Side-chain changes in a nanobody directed at a PTS sugar transporter subunit IIA

The surface covered by this nanobody was formed by helices and adjoining loops, with nonpolar side chains lying among polar and charged ones. It belonged to subunit IIA of a PTS sugar transporter from an unclassified Enterococcus. All structures and binding effects described here came from computation rather than measurement.

Target sequence: MNKKIAIVTHGNLATGFESALKVLIGNQPDVELTAIPAYLEDNQDWKESLRDFFGTIDEEKLNIVFTDIYGGSVNQNTFVEYNEKPMTIITGINLPILMEILLTQFETVAEFTRGLAVIVENSRNQLKISKVEETEDDFFD

Starting nanobody: DVQLQASGGGSVQAGGSLRLSCVASQNIRSFWSMGWYRQVPGSQRERVALISLFAIYYAGSVEGRFTISRDNAKNSIYLQMNNLKPEDSAVYYCRARGRGTYWGQGTQVTVSS

Modelled complex:
């Protein structure tokens, strides 16, 4: 399935993630990515950008919103706009989960939903104390 | 200019096992994903198994019977196929994806009843 994705964060973290993804994995042809930085003085309309994203949800796509802090105001405003829409909200994000989801072609929403707990767990495990390398054969080069 | 060499196909009776191998000409840690696809003549190529950066995915029809694995030291991925069925008969292709997409030549798997 093609993916429709928003990254919504306090400040320019959203555009920072977008920039890093472009370097690491380039533009993915099956991904429509929107970065929404919240609470910037020159971006007073970030909630309107979020509403616009929710107004363009495509039921034939995998629709995902990524937020920064669990229970923070950005995450909470995403739930205000959610209101039973066919989408998934993922919070407390890192580069590993963004890369995994953007790079993987999911055939159905059900496939994505069934796999999501494992994807989250594996991505969370990438936040660790860095040690002298002797077992890290699976690191991204 | 990446080359992928698939091997290990053959003929087996139903319930048998085969192990496919795919060797890459470069360091496979540079790819975002590698996987196995299969095609029956007259049908579209279907994804069988995928190793991504942080997860592994299987087609529902092979889940529990097939296992994909990766050996970075040998620049290889494998597909262990157990409890083979006649409907698993196909040409199997390995695929690597990074900045480009690369396909190996197919290896035939034939499962007789």
């Amino acid at each position: 399935m093609n993916k429709k994705i928003a990254i919504v964060t306090h400040g320019n973290l959203a555009t920072g993630f977008e920039s890093a993804l472009k370097v690491l994995i380039g533009n993915q042809p099956d991904v429509e990515l929107t970065a929404i930085p919240a609470y910037l003085e020159d971006n007073q309309d970030w909630k309107e950008s979020l509403r616009d994203f929710f107004g363009t949800i495509d039921e034939e796509k995998l629709n995902i919103v990524f937020t920064d802090i669990y229970g923070g105001s950005v995450n909470q405003n995403t739930f205000v706009e959610y209101n039973e829409k066919p989408m998934t909200i993922i919070t407390g994000i890192n580069l590993p989960i963004l890369m995994e989801i953007l790079l993987t072609q999911f055939e159905t929403v059900a496939e994505f939903t069934r796999g999501l707990a494992v994807i989250v767990e594996n991505s969370r495990n990438q936040l660790k104390i860095s040690k002298v390398e002797e077992t890290e054969d699976d690191f991204f080069d | 200019d990446v080359q992928l060499q698939a091997s290990g196909g053959g003929s087996v009776q139903a319930g048998g096992s085969l192990r496919l191998s795919c060797v890459a000409s470069q360091n496979i840690r540079s790819f975002w994903s590698m996987g196995w696809y299969r095609q029956v003549p007259g049908s579209q190529r279907e994804r069988v198994a995928l190793i991504s950066l942080f997860a592994i995915y299987y087609a529902g029809s092979v889940e529990g019977r097939f296992t994909i694995s990766r050996d970075n030291a040998k620049n290889s991925i494998y597909l262990q196929m157990n409890n083979l069925k006649p409907e698993d008969s196909a040409v199997y292709y390995c695929r690597a994806r990074g900045r480009g997409t690369y396909w190996g030549q197919g290896t035939q798997v034939t499962v007789s009843s």

Residues were numbered sequentially along each chain, not by an antibody scheme. Each step altered the running best, initially the starting nanobody. Changed residues belonged to the binder, and the partners they touched to the target.

The first step was Ser52Asn/Arg99His. Ser52, in CDR2, hydrogen-bonded to Glu100, and Arg99, in CDR3, to the backbone of Val23. When these changes were introduced, predicted binding weakened greatly, and they were dropped. The variant could not be placed reliably on the target. A longer residue at 52 or a shorter one at 99 may have spoiled a hydrogen bond.

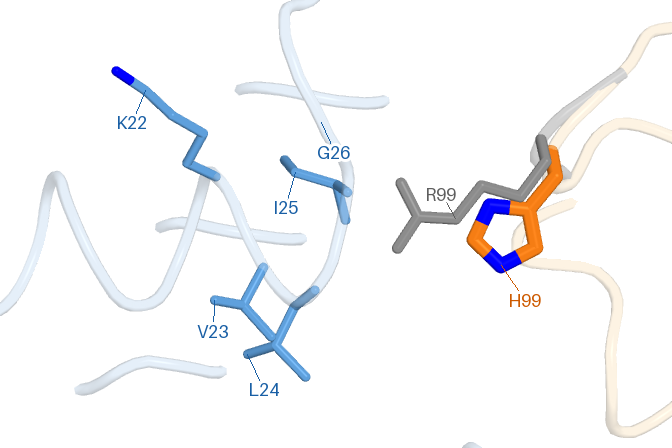
Arg99His laid onto the earlier pose near target Lys22 to Gly26, with the old side chain gray, the new one orange and target residues blue. Here and below, any dashes link polar atoms that lie close in one sampled model; the discussion ignores those that don't recur across predictions.

Leu53Ile/Phe54Leu altered two CDR2 neighbors. Leu53 lay against Met99, Leu103 and Phe140, while Phe54 touched Pro96, Glu100 and Gln126 and hydrogen-bonded through its backbone to Glu100 and Asn122. For the binder carrying this pair, predicted association was favored, and it became the running best. Ile53 touched Asp138 and Phe140. Leu54 kept the ring's packing partners and the Asn122 bond and added packing against Asn122 and Ser123, perhaps because a smaller side chain settled closer to that helix.

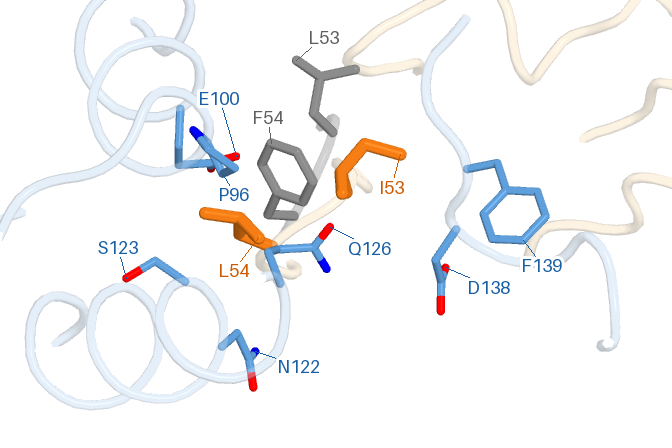
Leu53Ile and Phe54Leu with target Pro96, Glu100, Asn122, Ser123, Gln126 and Asp138.

Arg29Leu/Ile53Tyr/Arg99Lys involved all three CDRs. Arg29 touched Phe139 and Asp141 in the target's tail, Ile53 touched Asp138 and Phe140, and Arg99 bonded to the backbone of Lys22 and Val23 while resting on Ile25. With these changes made, binding was expected to be better, and all three were kept. Leu29 had no lasting partner, and Lys99 retained Val23 and Ile25. Tyr53 packed against Pro96 and Met99 and hydrogen-bonded to Gln126 and, through its backbone, Glu100. The binder's Arg47 and Arg97 gained salt bridges to Glu107 and Asp30, respectively. Trading the tail for the folded surface plausibly helped, although no change was tested alone.

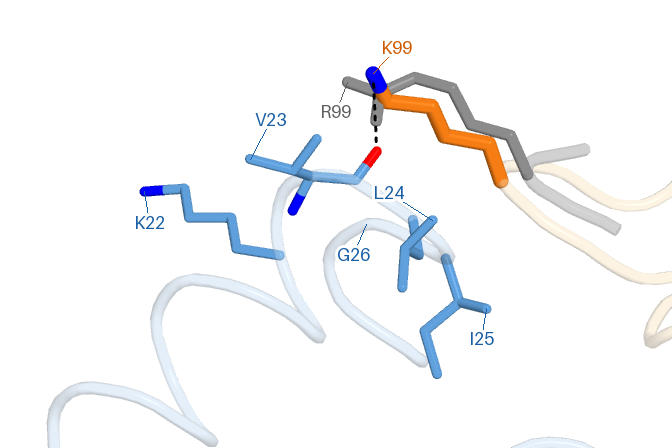
Arg99Lys beside target Lys22, Val23 and Ile25.

In Phe31Gln/Ala55Lys/Lys99Met, the outgoing Phe31 of CDR1 covered Leu24, Ile25 and Met99, Ala55 grazed Glu100 and Ile119, and Lys99 contacted Val23 and Ile25. Following these changes, predicted binding was sharply reduced, and they were discarded. No dependable pose emerged. Putting a polar amide on a hydrophobic patch was one possible cause among the three.

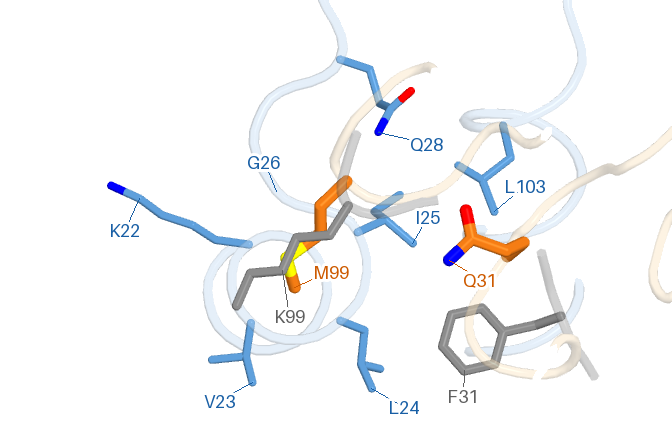
Phe31Gln and Lys99Met laid onto the earlier pose near target Val23, Leu24, Ile25 and Leu103.

Leu54Phe restored the original ring where leucine touched Pro96, Glu100, Asn122 and Ser123. When it was introduced, modelled binding weakened, so leucine stayed. Phe54 reached Ile119 and Gln126 as well, but lost the backbone hydrogen bond to Glu100. The extra bulk may have pushed the loop out of position at a cost that added contact did not repay.

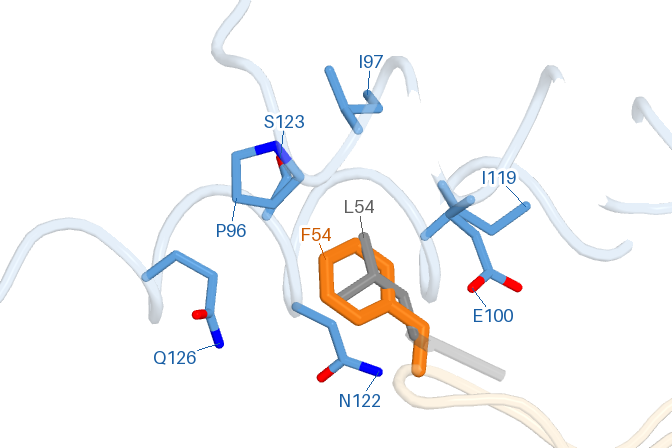
Leu54Phe among target Pro96, Glu100, Ile119, Asn122, Ser123 and Gln126.

Leu54Tyr replaced the same leucine, whose backbone bonded to Glu100 and Asn122. For this binder, predicted association was strongly disfavored relative to the running best, which stood. Tyr54 touched Pro96, Asn122 and Gln126 but lost Glu100 and Ser123 altogether. The still larger ring probably fitted less well than phenylalanine.

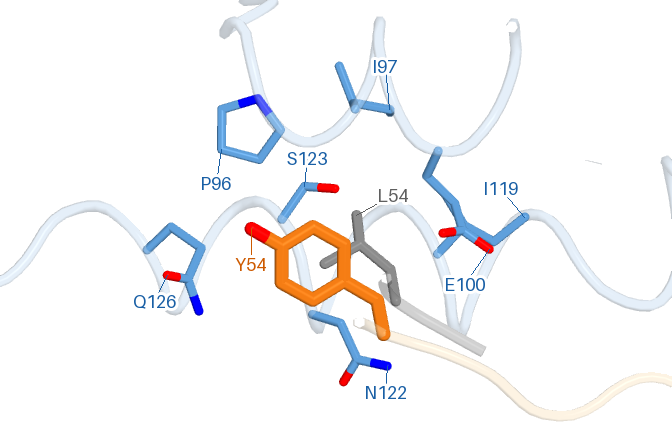
Leu54Tyr among target Pro96, Glu100, Asn122, Ser123 and Gln126.

Lys99Tyr exchanged a residue that bonded to the Val23 backbone and leaned on Ile25. With this change made, binding was predicted to be better, and the variant became the running best. Tyr99 gave up the hydrogen bond and lay across Val23, Ile25 and Gly26. A broad ring apparently suited this largely nonpolar stretch better than a flexible, charged chain.

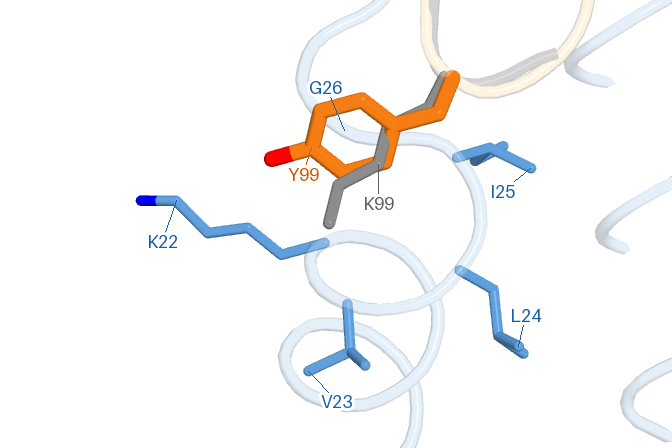
Lys99Tyr against target Val23, Ile25 and Gly26.

Ser33Gly/Tyr53Arg/Tyr99Lys replaced a serine touching Leu103, a tyrosine on Pro96, Met99 and Gln126, and a tyrosine on Val23, Ile25 and Gly26. Following these changes, computed binding was reduced, and none was kept. Gly33 had no stable contact, Arg53 only brushed Glu100 and Asp137, and Lys99 held just Ile25. The binder's Phe31 left its patch, while its Trp32 gained Pro96, Met99 and Glu100. Reversing the previous step probably explained part of the loss.

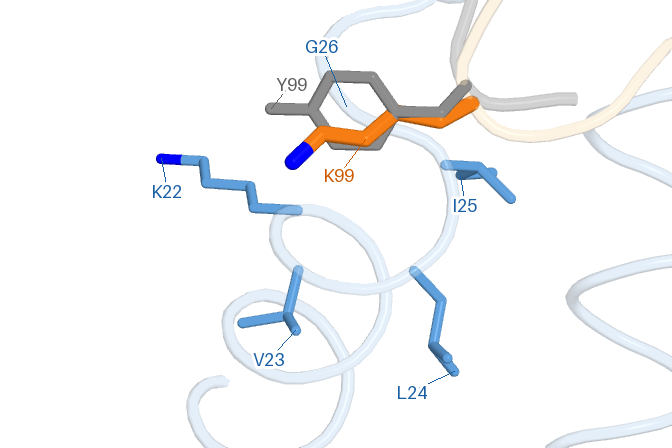
Tyr99Lys beside target Val23, Ile25 and Gly26.

Leu54Phe/Gly98Tyr altered the leucine against Glu100, Asn122 and Ser123 and a CDR3 glycine whose backbone bonded to Gln28. When both were introduced, predicted binding weakened greatly, and the pair was dropped. Tyr98 kept the Gln28 bond but added no packing, Phe54 again lost its Glu100 bond, and the binder's Phe31 came away from its patch. The loss exceeded that seen earlier with Leu54Phe alone, suggesting that bulk at 98 added a penalty.

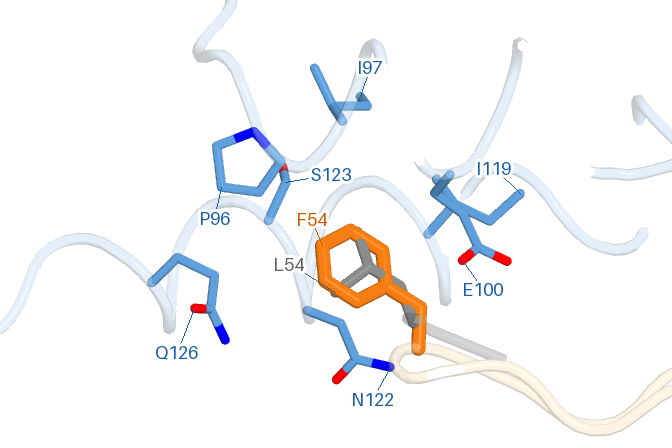
Leu54Phe with target Pro96, Glu100, Ile119 and Asn122.

Leu54Pro was made where the leucine backbone bonded to Glu100 and Asn122. For the binder carrying it, predicted association was heavily disfavored, and leucine was retained. No reliable pose was found. Proline lacks an amide hydrogen and restricts the backbone, so it probably disrupted this anchoring.

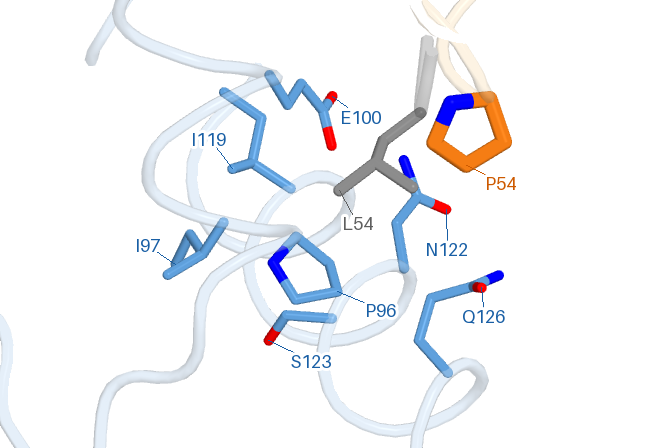
Leu54Pro near target Pro96, Glu100, Asn122 and Ser123.

Ser33Ile/Gly98Lys enlarged two small residues, which contacted Leu103 and Gln28, respectively. With these changes made, binding was expected to be poorer, and they were set aside. Ile33 only grazed Leu103 and Thr104, and Lys98 skimmed Leu24 and Ile25 without the Gln28 bond. The binder's Phe31 lost Leu24 and Ile25, and its Tyr53 lost Met99. Either larger side chain could have held the loops off the surface.

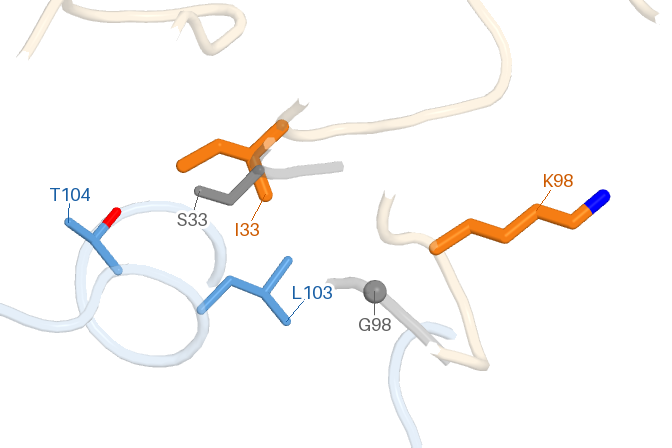
Ser33Ile and Gly98Lys with target Leu103 and Thr104.

Phe31Arg/Tyr53Leu/Tyr57Met removed three rings: Phe31 from Leu24, Ile25 and Met99, Tyr53 from Pro96, Met99 and Gln126, and Tyr57 from Thr104, Phe106 and Glu111. Following these changes, modelled binding was reduced, and the rings were retained. Arg31 scarcely reached Met99 and Leu103, and Leu53 kept only Pro96 and the backbone bond to Glu100. Met57 preserved the tyrosine's partners, so the loss more likely arose at 31 or 53.

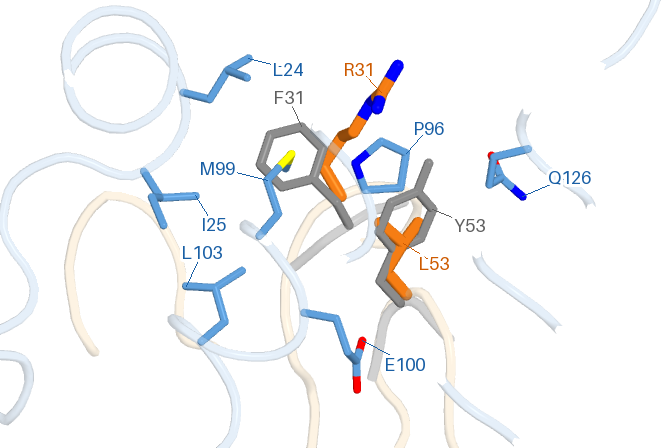
Phe31Arg and Tyr53Leu with target Leu24, Ile25, Pro96, Met99 and Gln126.

Leu54Phe/Tyr99Gly changed the leucine on Glu100, Asn122 and Ser123 and the tyrosine on Val23, Ile25 and Gly26. When they were introduced, predicted binding weakened markedly, and both were dropped. The binder shifted, Gly99 merely brushed Leu24, and the binder's Phe31 lost its patch. Removing the ring at 99 probably compounded the poorer fit of Phe54.

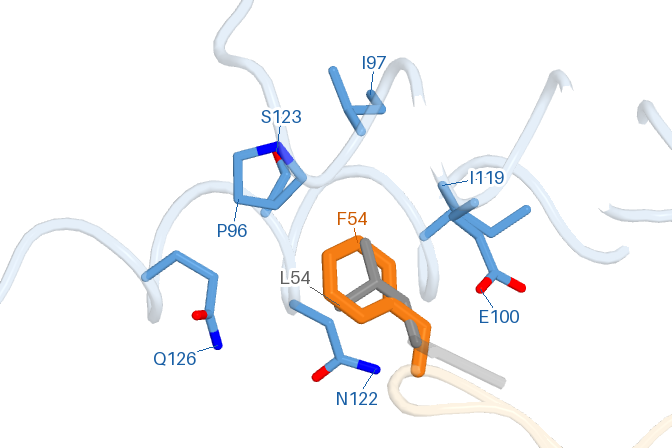
Leu54Phe near target Glu100, Ile119, Asn122 and Ser123.

In Tyr57Asp/Arg97Trp/Gly98Arg, the outgoing Tyr57 touched Thr104, Phe106 and Glu111, and Gly98 bonded to Gln28. Arg97, though near the like-charged Lys3, formed a salt bridge with Asp30, bonded to Gln28 and the Leu102 backbone, and rested on Leu103. For this binder, predicted association was strongly disfavored, and the running best stood. Its pose could not be established. Losing the arginine's network and placing a negative charge near Glu111 were both plausible causes.

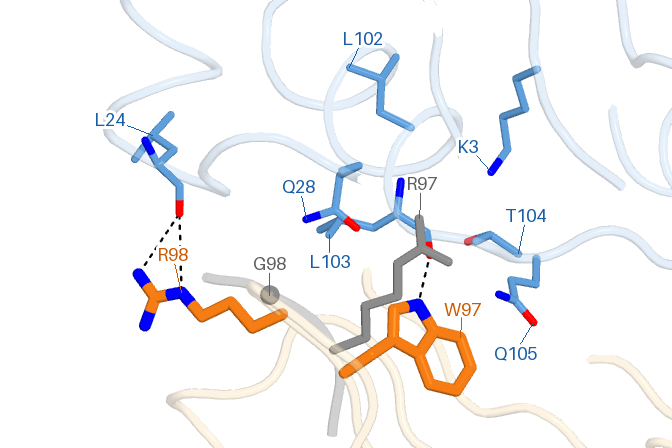
Arg97Trp and Gly98Arg near target Lys3, Gln28, Leu102 and Leu103.

Ser33Trp replaced the small CDR1 residue against Leu103. With this change made, binding was predicted to be far poorer, so serine stayed. Trp33 still touched Leu103, but the binder's Phe31 lost Leu24, Ile25 and Met99. The indole seemed to dislodge a nearby contact without gaining a new partner.

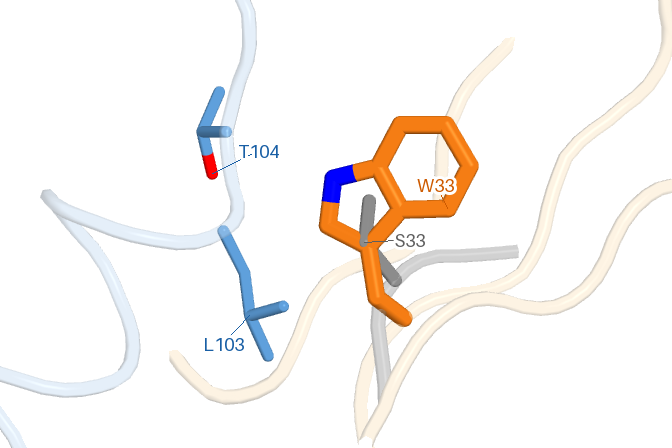
Ser33Trp beside target Leu103 and Thr104.

Tyr53Leu/Leu54Phe/Tyr57His altered CDR2 where it covered Pro96, Met99 and Gln126 (Tyr53), Glu100, Asn122 and Ser123 (Leu54), and Thr104, Phe106 and Glu111 (Tyr57). Following these changes, computed binding was greatly reduced, and they were discarded. Neither Leu53 nor Phe54 kept a backbone bond to Glu100, His57 lost Glu111, and the binder's Phe31 left its patch. A loosened CDR2 may have unsettled CDR1 as well.

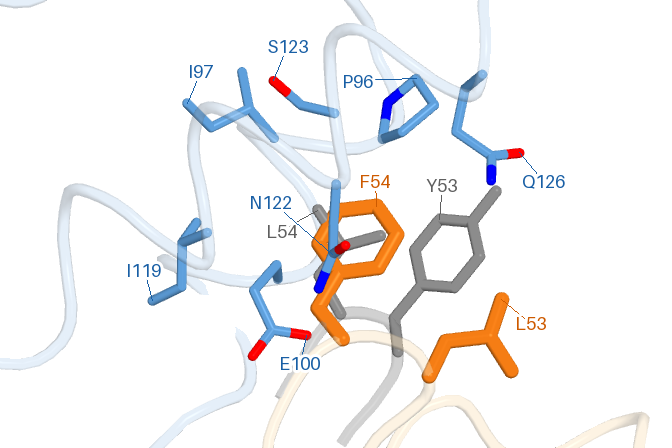
Tyr53Leu and Leu54Phe with target Pro96, Glu100, Asn122 and Gln126.

Tyr53Ser/Ala55Pro/Tyr57Phe changed the same two tyrosines, lying on Pro96, Met99 and Gln126 and on Thr104, Phe106 and Glu111, along with the alanine that grazed Glu100 and Ile119. When these were introduced, predicted binding weakened severely, and none was kept. No trustworthy pose resulted. Lost packing at 53 or a loop stiffened by proline could have been responsible.

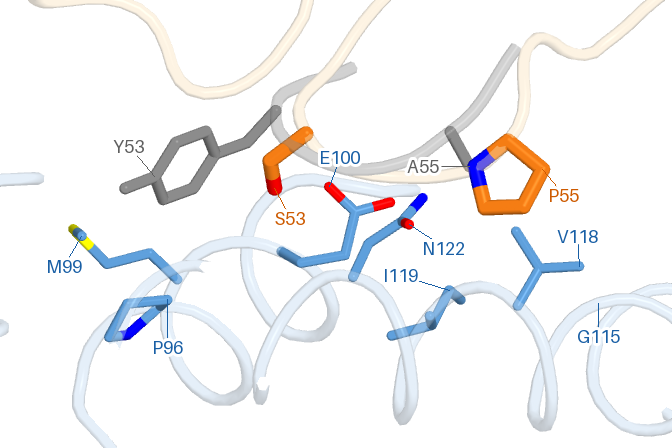
Tyr53Ser and Ala55Pro laid onto the earlier pose near target Pro96, Met99, Glu100 and Ile119.

The best design overall came from the Lys99Tyr step and differed from the start by Arg29Leu/Leu53Tyr/Phe54Leu/Arg99Tyr. It was predicted to bind far better than the starting nanobody, with a confidently modelled interface.

Final nanobody: DVQLQASGGGSVQAGGSLRLSCVASQNILSFWSMGWYRQVPGSQRERVALISYLAIYYAGSVEGRFTISRDNAKNSIYLQMNNLKPEDSAVYYCRARGYGTYWGQGTQVTVSS

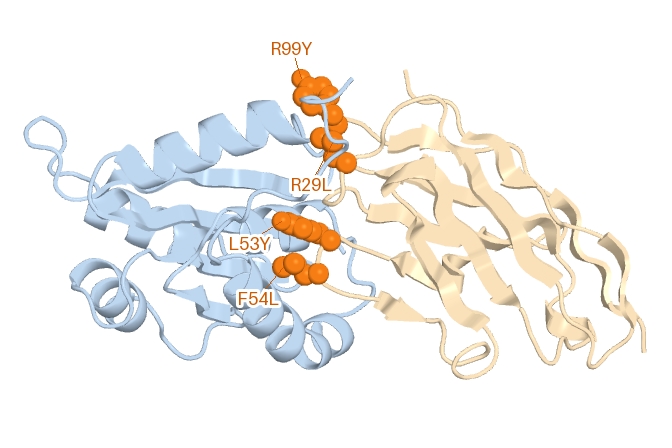
The whole final complex, with the target pale blue, the binder pale orange and side chains differing from the start as orange spheres.

The predictions favored aromatic rings over the target's nonpolar patches: the binder's Phe31 on Leu24, Ile25 and Met99, its Tyr53 on Pro96 and Met99 with a hydrogen bond to Gln126, and its Tyr99 on Val23, Ile25 and Gly26. Of these, only Tyr99 was tested alone. The binder's Tyr57 covered Thr104 and Phe106, although methionine made similar contacts. Target Glu100 anchored CDR2 through the binder's Ser52 and the backbone at 53 and 54, while the binder's Arg47 paired with Glu107 and Glu111, and its Arg97 with Asp30.

Elsewhere the predictions favored modest size, with leucine at binder position 54, serine at 33 and glycine at 98. They argued against rings or proline at 54, tryptophan at 33 and, less certainly, large residues at 98 or polar replacements at 31. Added contacts were generally not favored when they came at the expense of the backbone bonds to target Glu100 or the seating of the binder's Phe31.